# Nanobody mutations at the surface of an FHA domain protein

The target is an FHA domain-containing protein from an Armatimonadota bacterium, and the sequence may represent just one domain of it. The site comprises several loops and the edge of the neighbouring strands. The binder is a 119-residue nanobody, and both chains are numbered sequentially, without an antibody numbering scheme. All structures and binding effects described here are computed, not measured.

Target sequence: MRNDPSDPKRRQELEDTQLLRRALSGEAARQTQAQWATQCTVEVYDVEGNLLEMRTVPAEGLTIGRAADRDLRLPDRTVSRQHARIERVDGRYYLDDTGSLNDTLIDGEPVRGRAQLYDGATLTVGLHQLRITVR

Starting nanobody: QVQLQESGGGLVQAGGSLRLSCAASGSLSSDSRMGWYRQAPGKLRELVAAITSSGSTNYADSVKGRFTISRDNAKNTVYLQMNSLKAEDTAVYYCNARQKVSDYMYLYWGQGTQVTVSS

The predicted pose of the binder on its target:
């Protein structure tokens, strides 16, 4: 009767199962923490899909917009002067829409508040597309 | 505030045709531009075709001769006639409009309509 609950070996197997369940219940938090990034690169594409430039997000972050004082300047009128910002916080990279007229999208979805960037995400800023690589 | 609604997507066999429509809920200016973009999973959204209110058109090279964009300014509606469809035309198709209002260039997107071309 190996499945008998009173069997000492079966009891050990049940206890091992419960310990595994507790370990797995914390996995979502560890998965988030285990995605520590040391680099974020941005490939900038125009409306026709041509690669315009590639940038590495510096430690102080990367401002994005049409204005000349932006770190990543996109001189297209569908881009707000101060459109968005990428910043690194606690080993993760985030996108923040800083009041854009036409929104900032991550894979087609408008950013609400500050959103964590992931490897392979595509940002839409006006008619530009920004391909994100997070390492 | 302009809202765009696409229709006409669906499943079609290679070599077939579909006609997409996109109606704008608000007025667009005389210098507005409407068009269609498409996006397959994992790929960049790409321009398919665009048309100005005066009727000037622009097409992606991959669709020239097969797709035709047209516009009914009175209905604020743009159409995309897609003929000789190929498997690589499979994507979500998004209606797009842009217009200048005062010093601002407003950009509008529809929700998208799926086009699937089976071989």
């Amino acid at each position: 009767m190996r499945n008998d609950p009173s069997d000492p070996k079966r009891r050990q197997e049940l206890e091992d199962t419960q310990l595994l369940r507790r370990a797995l219940s914390g996995e979502a938090a560890r998965q988030t923490q285990a995605q520590w990034a040391t680099q974020c690169t941005v490939e900038v594409y125009d409306v026709e899909g041509n690669l315009l430039e590639m940038r590495t997000v510096p430690a102080e972050g990367l401002t994005i917009g049409r204005a000349a004082d932006r770190d990543l300047r996109l001189p297209d009128r569908t881009v707000s002067r101060q459109h968005a910002r990428i910043e690194r916080v606690d080993g993760r990279y985030y996108l923040d829409d800083t009041g854009s007229l036409n929104d900032t999208l991550i894979d087609g979805e408008p950013v609400r508040g500050r959103a964590q960037l992931y490897d392979g995400a595509t940002l839409t800023v006006g008619l530009h597309q920004l391909r994100i690589t997070v390492r | 505030q302009v809202q765009l609604q696409e229709s006409g997507g669906g499943l079609v066999q290679a070599g077939g045709s579909l006609r997409l429509s996109c109606a704008a809920s608000g007025s667009l200016s005389s210098d507005s531009r409407m068009g269609w973009y498409r996006q397959a999973p994992g790929k960049l959204r790409e321009l398919v075709a665009a048309i100005t209110s005066s009727g000037s058109t622009n097409y992606a090279d991959s669709v020239k001769g097969r797709f035709t964009i047209s516009r009914d300014n009175a209905k604020n509606t743009v159409y995309l006639q897609m003929n000789s469809l190929k498997a690589e035309d499979t994507a979500v198709y998004y209606c797009n409009a842009r217009q200048k209002v005062s010093d601002y260039m407003y950009l509008y997107w529809g929700q998208g309509t799926q086009v699937t071309v089976s071989s």

In the starting model, the nanobody's CDR3 lies across target loop residues Arg77, Thr78, Leu101, Asn102, Gly126 and Leu127. Its framework meets target Tyr45, Val47, Gln129 and Arg131. Each mutant is built on and compared with the incumbent, the best design so far, which is initially the starting nanobody. All mutations are in the binder.

## The Arg77 loop

The binder with K100R/M105Y is predicted to be a much weaker hit than the incumbent. Binder Lys100 only grazes target Arg77, whereas Met105 packs against target Arg77 and Thr78 and makes a backbone hydrogen bond to Asn102. The mutant has no reliable docked position, so the effect of the larger cation cannot be separated from that of the aromatic ring.

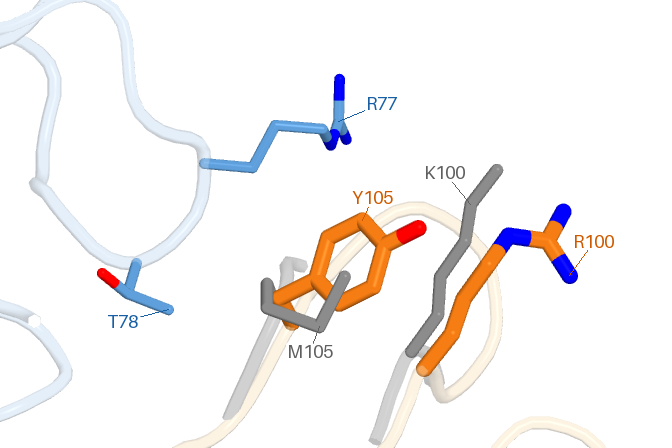
K100R/M105Y overlaid on the incumbent's pose near target Arg77 and Thr78, with old side chains gray, new ones orange and target residues blue. Here and below, any dashes link polar atoms that lie close in one sampled model; the text counts only contacts that most of the models share.

With L28I/M105Y, the binder is expected to bind far less tightly. Binder Leu28, in CDR1, has no persistent target contact, and again no dependable complex emerges. The shared M105Y is a natural suspect, but it has not been tested alone.

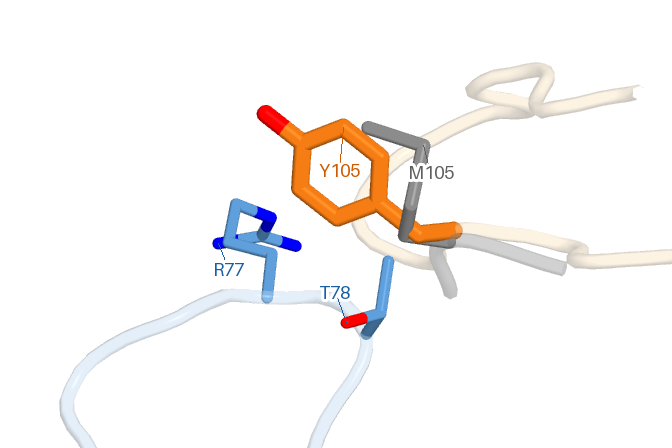
M105Y overlaid on the incumbent's pose beside target Arg77 and Thr78.

## The surface around Leu101, Asn102 and Leu127

According to the structural model, Y106R/L107F sharply decreases binding. Binder Tyr106 rests on target Leu101. Binder Leu107 nestles among target Thr78, Asn102, Gly126 and Leu127, with a backbone hydrogen bond to Asn102. The mutant cannot be placed with confidence; a charge beside Leu101 or a rigid ring in place of leucine could each be responsible.

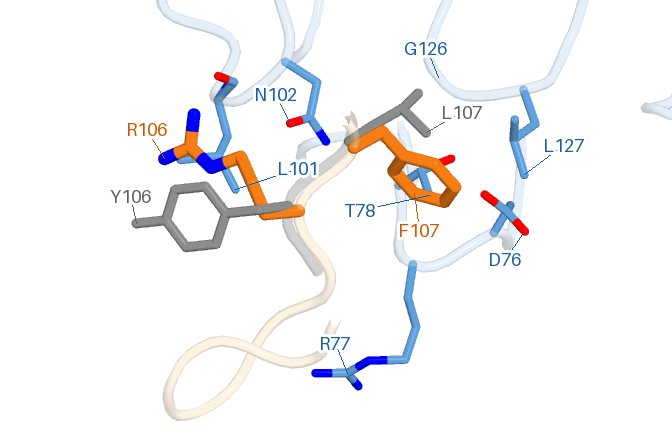
Y106R/L107F overlaid on the incumbent's pose, with target Thr78, Leu101, Asn102 and Leu127.

Y104I/L107Q gives a much worse predicted binder, with no settled binding mode. Binder Tyr104 also packs on target Leu101, and isoleucine offers a smaller surface there. Glutamine brings a polar amide to the spot occupied by Leu107, where shielding it from water is probably costly.

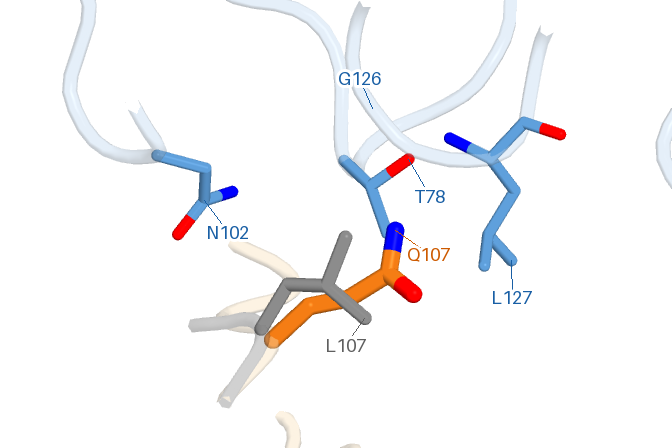
L107Q overlaid on the incumbent's pose among target Thr78, Asn102, Gly126 and Leu127.

Checked in silico, K100Y/D103P looks like a major downgrade. Binder Lys100 makes little contact, but Asp103 has a backbone hydrogen bond with target Arg77. Proline restricts the backbone, lacks an amide hydrogen and removes a negative charge near the arginine. Any of these might disturb CDR3, though the docking is too uncertain to tell.

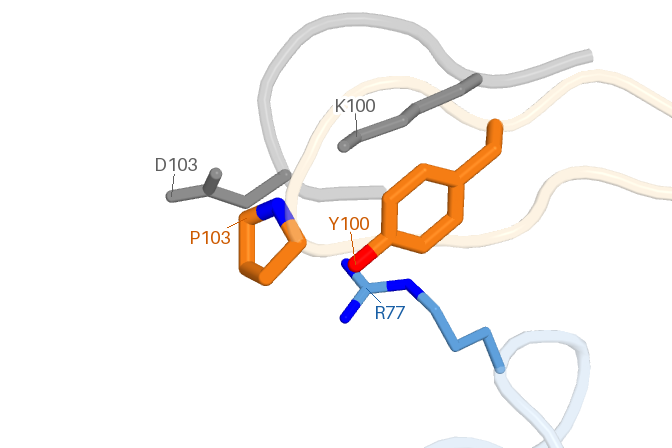
K100Y/D103P overlaid on the incumbent's pose near target Arg77.

The binder with Y104R/L107A is a far weaker predicted hit and finds no convincing position on the target. Arginine replaces the ring on target Leu101 with a cation, at a site already rich in arginine. Alanine leaves only a methyl group to fill the space held by binder Leu107.

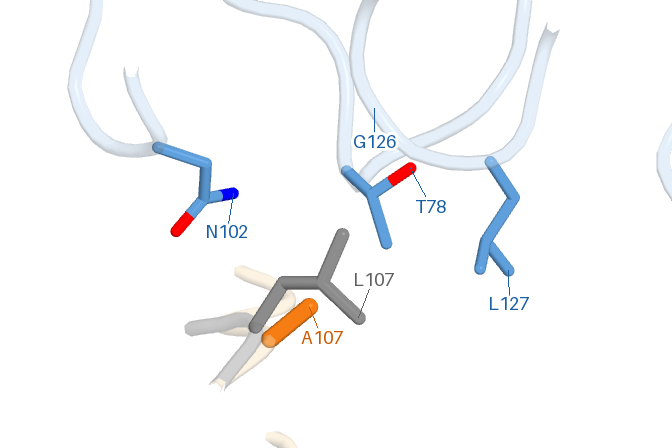
L107A overlaid on the incumbent's pose among target Thr78, Asn102, Gly126 and Leu127.

With Y104Q/L107S, binding is expected to be much looser, and the complex is poorly defined. Both new residues are polar and smaller than those they replace. They plausibly give up nonpolar packing on target Leu101 and Leu127 together.

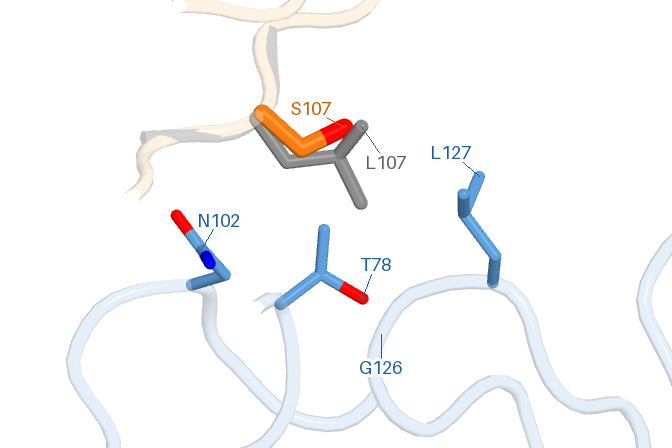
L107S overlaid on the incumbent's pose among target Thr78, Asn102, Gly126 and Leu127.

## CDR3 between Arg77 and Leu101

The model indicates that M105E/L107Q greatly reduces binding. Glutamate could in principle pair with target Arg77, but no trustworthy complex shows this. Binder Met105 and Leu107 both pack on target Thr78, so making both polar probably weakens a shared nonpolar patch.

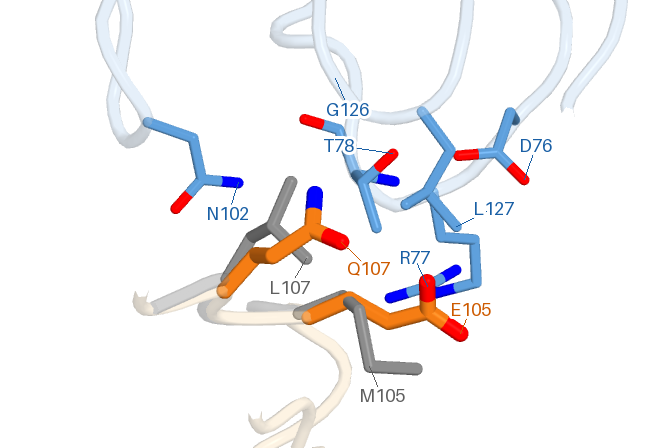
M105E/L107Q overlaid on the incumbent's pose, with target Arg77, Thr78, Asn102 and Leu127.

Y106S/L107I yields a far poorer binder in the prediction, again without a reliable pose. Serine removes the ring that lies on target Leu101. Isoleucine keeps leucine's size and hydrophobicity but branches closer to the backbone. Shape may therefore matter at binder position 107, unless the serine accounts for the loss.

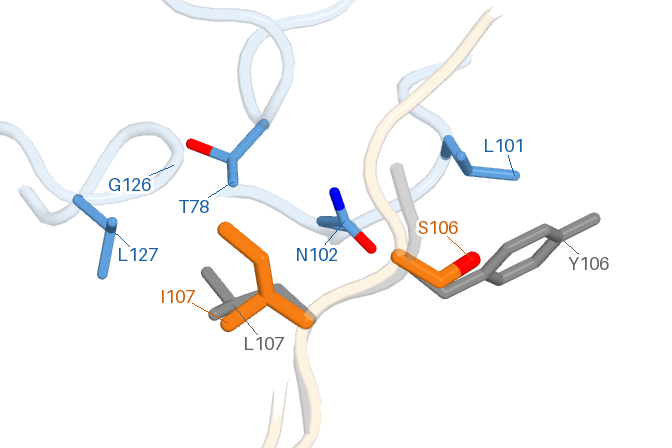
Y106S/L107I overlaid on the incumbent's pose, with target Thr78, Leu101, Asn102 and Leu127.

Tested computationally, D103E/Y106H appears to be a severe downgrade. Glutamate lengthens the acidic side chain near target Arg77, and histidine offers target Leu101 a smaller, more polar ring. Both changes are modest, yet no clear binding mode remains, which suggests that the starting interface has little margin.

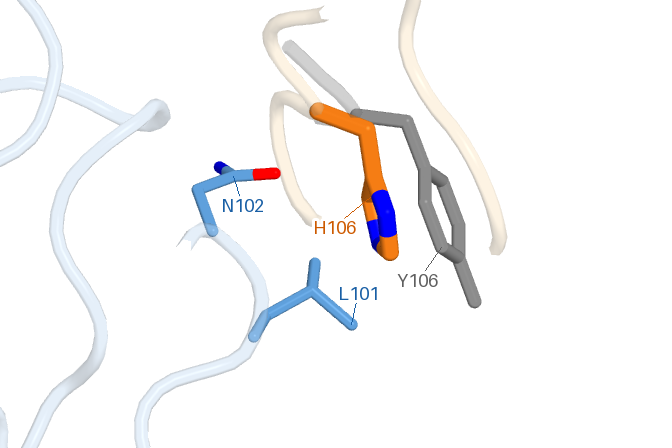
Y106H overlaid on the incumbent's pose beside target Leu101 and Asn102.

The binder with Y106F/L107K is predicted to be a much weaker hit, and its placement is unresolved. Phenylalanine retains a ring for target Leu101 and drops only the hydroxyl. Lysine is the likelier cause, since it brings a charge to the surface around target Leu127, although neither change is isolated.

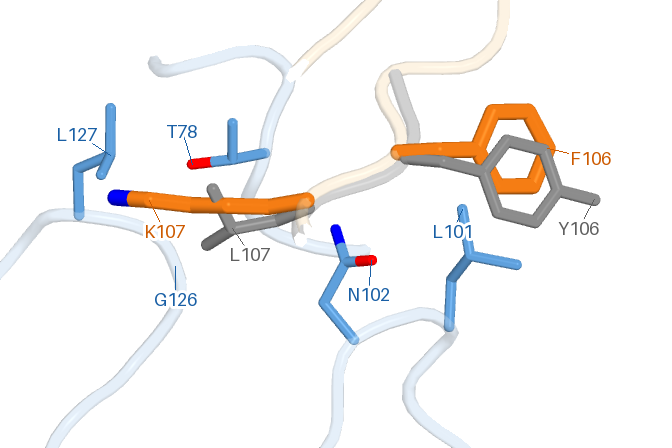
Y106F/L107K overlaid on the incumbent's pose, with target Thr78, Leu101, Asn102 and Leu127.

With S102D/M105Y, the binder is expected to bind more tightly. Binder Tyr105 keeps methionine's packing on target Arg77 and Thr78 and the backbone hydrogen bond to Asn102. Binder position 102 makes no lasting contact as either serine or aspartate. Elsewhere, framework Leu47 gains packing and a backbone-to-backbone hydrogen bond with target Val47, and binder Arg98 moves from target Leu127 to Thr78.

Tyrosine can thus be accommodated at position 105, despite the earlier results. Asp102 may help by shaping CDR3 or by offsetting the site's positive charge, but the contacts do not establish this. Both mutations pass into the new incumbent.

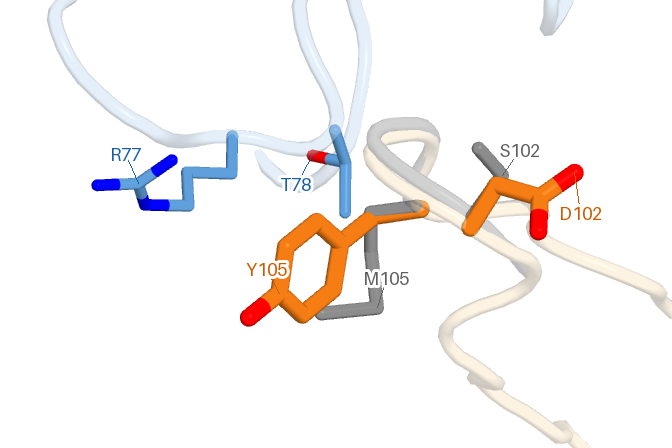
S102D/M105Y, with target Arg77 and Thr78.

According to the structural model, K100R/Y106L increases binding. Binder Leu106 still packs on target Leu101, so that contact does not require an aromatic ring. Arg100, replacing a lysine that has no stable contact in the incumbent, comes close to target Arg77, an ordinarily unfavorable pairing of like charges.

The gain may come from a reseating of CDR3. Binder Asp103 now forms a salt bridge with target Arg66, and Tyr105 adds a backbone-to-backbone hydrogen bond with Arg77, while binder Arg98 leaves Thr78. Neither mutation can be credited alone, and both are carried forward in the new incumbent.

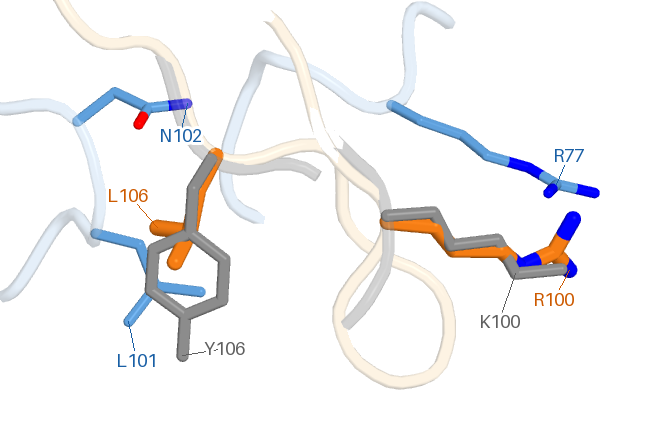
K100R/Y106L, with target Arg77, Leu101 and Asn102.

## Side-chain packing from Thr78 to Leu127

Y104V/L107F makes a worse predicted binder. In the incumbent, Tyr104 packs on target Ser80 and Leu101, and Leu107 holds its original place. The mutant docks differently, with Val104 against target Tyr94, Arg114 and Ala115, and Phe107 against target Ile106 and Tyr118. The move suggests that this pair of side chains fits the original site poorly.

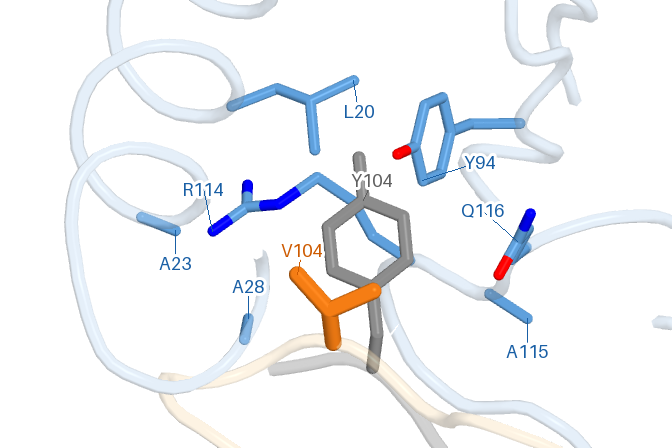
Y104V with the old binder laid onto the new pose, near target Tyr94, Arg114 and Ala115.

Checked in silico, R100N/L107S looks like a steep downgrade. Asparagine removes the like charge near target Arg77, which might be expected to help, but the mutant has no credible docked arrangement. Losing the packing of binder Leu107 is the more plausible explanation, consistent with the earlier mutant carrying serine there.

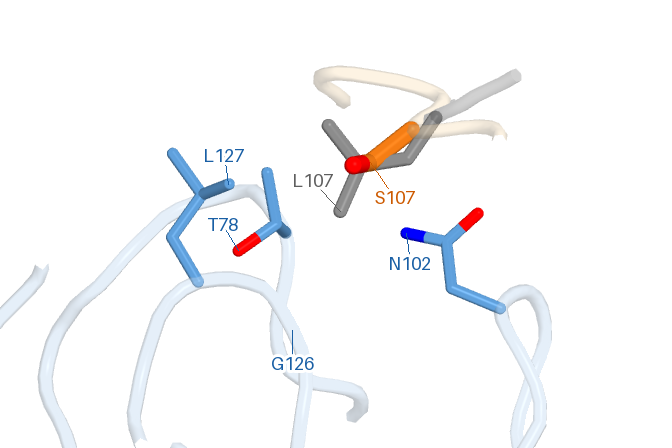
L107S, with target Thr78, Asn102, Gly126 and Leu127.

The binder with Y104I/Y105G is a weaker predicted hit than the incumbent. Ile104 keeps contact with target Leu101 but not Ser80. Gly105 preserves the backbone hydrogen bonds to target Arg77 and Asn102 but cannot pack on Arg77 and Thr78, and framework Trp109 loses its contact with target Leu127. The hydrogen bonds apparently do not make up for the missing side-chain surface.

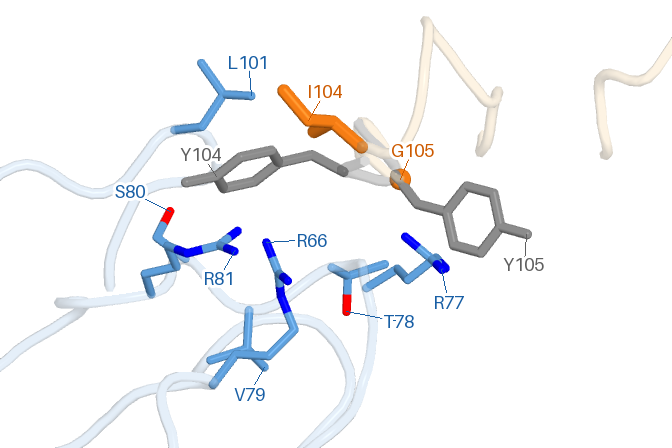
Y104I/Y105G, with target Arg77, Thr78, Ser80 and Leu101.

With Y105F/L107T, the binder is expected to bind much less tightly. Phe105 retains both backbone hydrogen bonds and the packing on target Arg77, but loses Thr78. Thr107 still touches and hydrogen-bonds to target Asn102, but no longer reaches Thr78, Gly126 or Leu127. The pose shifts, breaking binder Asp103's salt bridge with target Arg66 and binder Trp109's contact with Leu127. The short threonine probably underfills the space, though the missing tyrosine hydroxyl may also contribute.

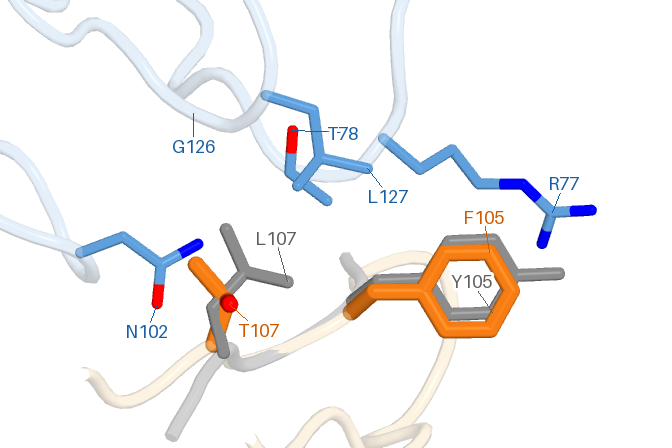
Y105F/L107T, with target Arg77, Thr78, Asn102, Gly126 and Leu127.

## The complete interface

The best design carries K100R/S102D/M105Y/Y106L. It is predicted to bind far better than the starting nanobody, and its modelled interface is moderately confident.

Final sequence: QVQLQESGGGLVQAGGSLRLSCAASGSLSSDSRMGWYRQAPGKLRELVAAITSSGSTNYADSVKGRFTISRDNAKNTVYLQMNSLKAEDTAVYYCNARQRVDDYYLLYWGQGTQVTVSS

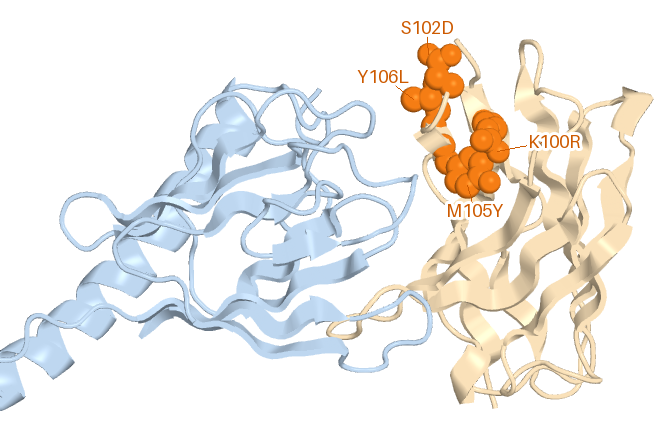
The final complex, with the target pale blue, the binder pale orange and the side chains that differ from the start as orange spheres.

The predictions favor a CDR3 that combines backbone hydrogen bonds to target Arg77 and Asn102 with substantial side-chain packing. Leucine is preferred at binder position 107, against target Thr78, Asn102, Gly126 and Leu127. Every mutant that replaces it fares worse, although each also carries a second change. Tyrosine is favored at 104, on target Ser80 and Leu101. Position 105 suits a large side chain over target Arg77 and Thr78, with tyrosine succeeding only in designs that also have binder Asp102. Position 106 suits a hydrophobic residue on target Leu101, and leucine is sufficient.

Around this core, the model favors binder Asp103 paired with target Arg66. It also retains the framework contacts of Leu44 with target Tyr45 and Gln129, Arg45 with Gln129, and Trp109 with Leu127. Binder Arg100 is tolerated near target Arg77, but is not shown to help in itself. The predictions argue against small, polar, charged or differently shaped replacements for Leu107, against shrinking the rings at 104 and 105, and against polar or charged substitutions facing target Leu101.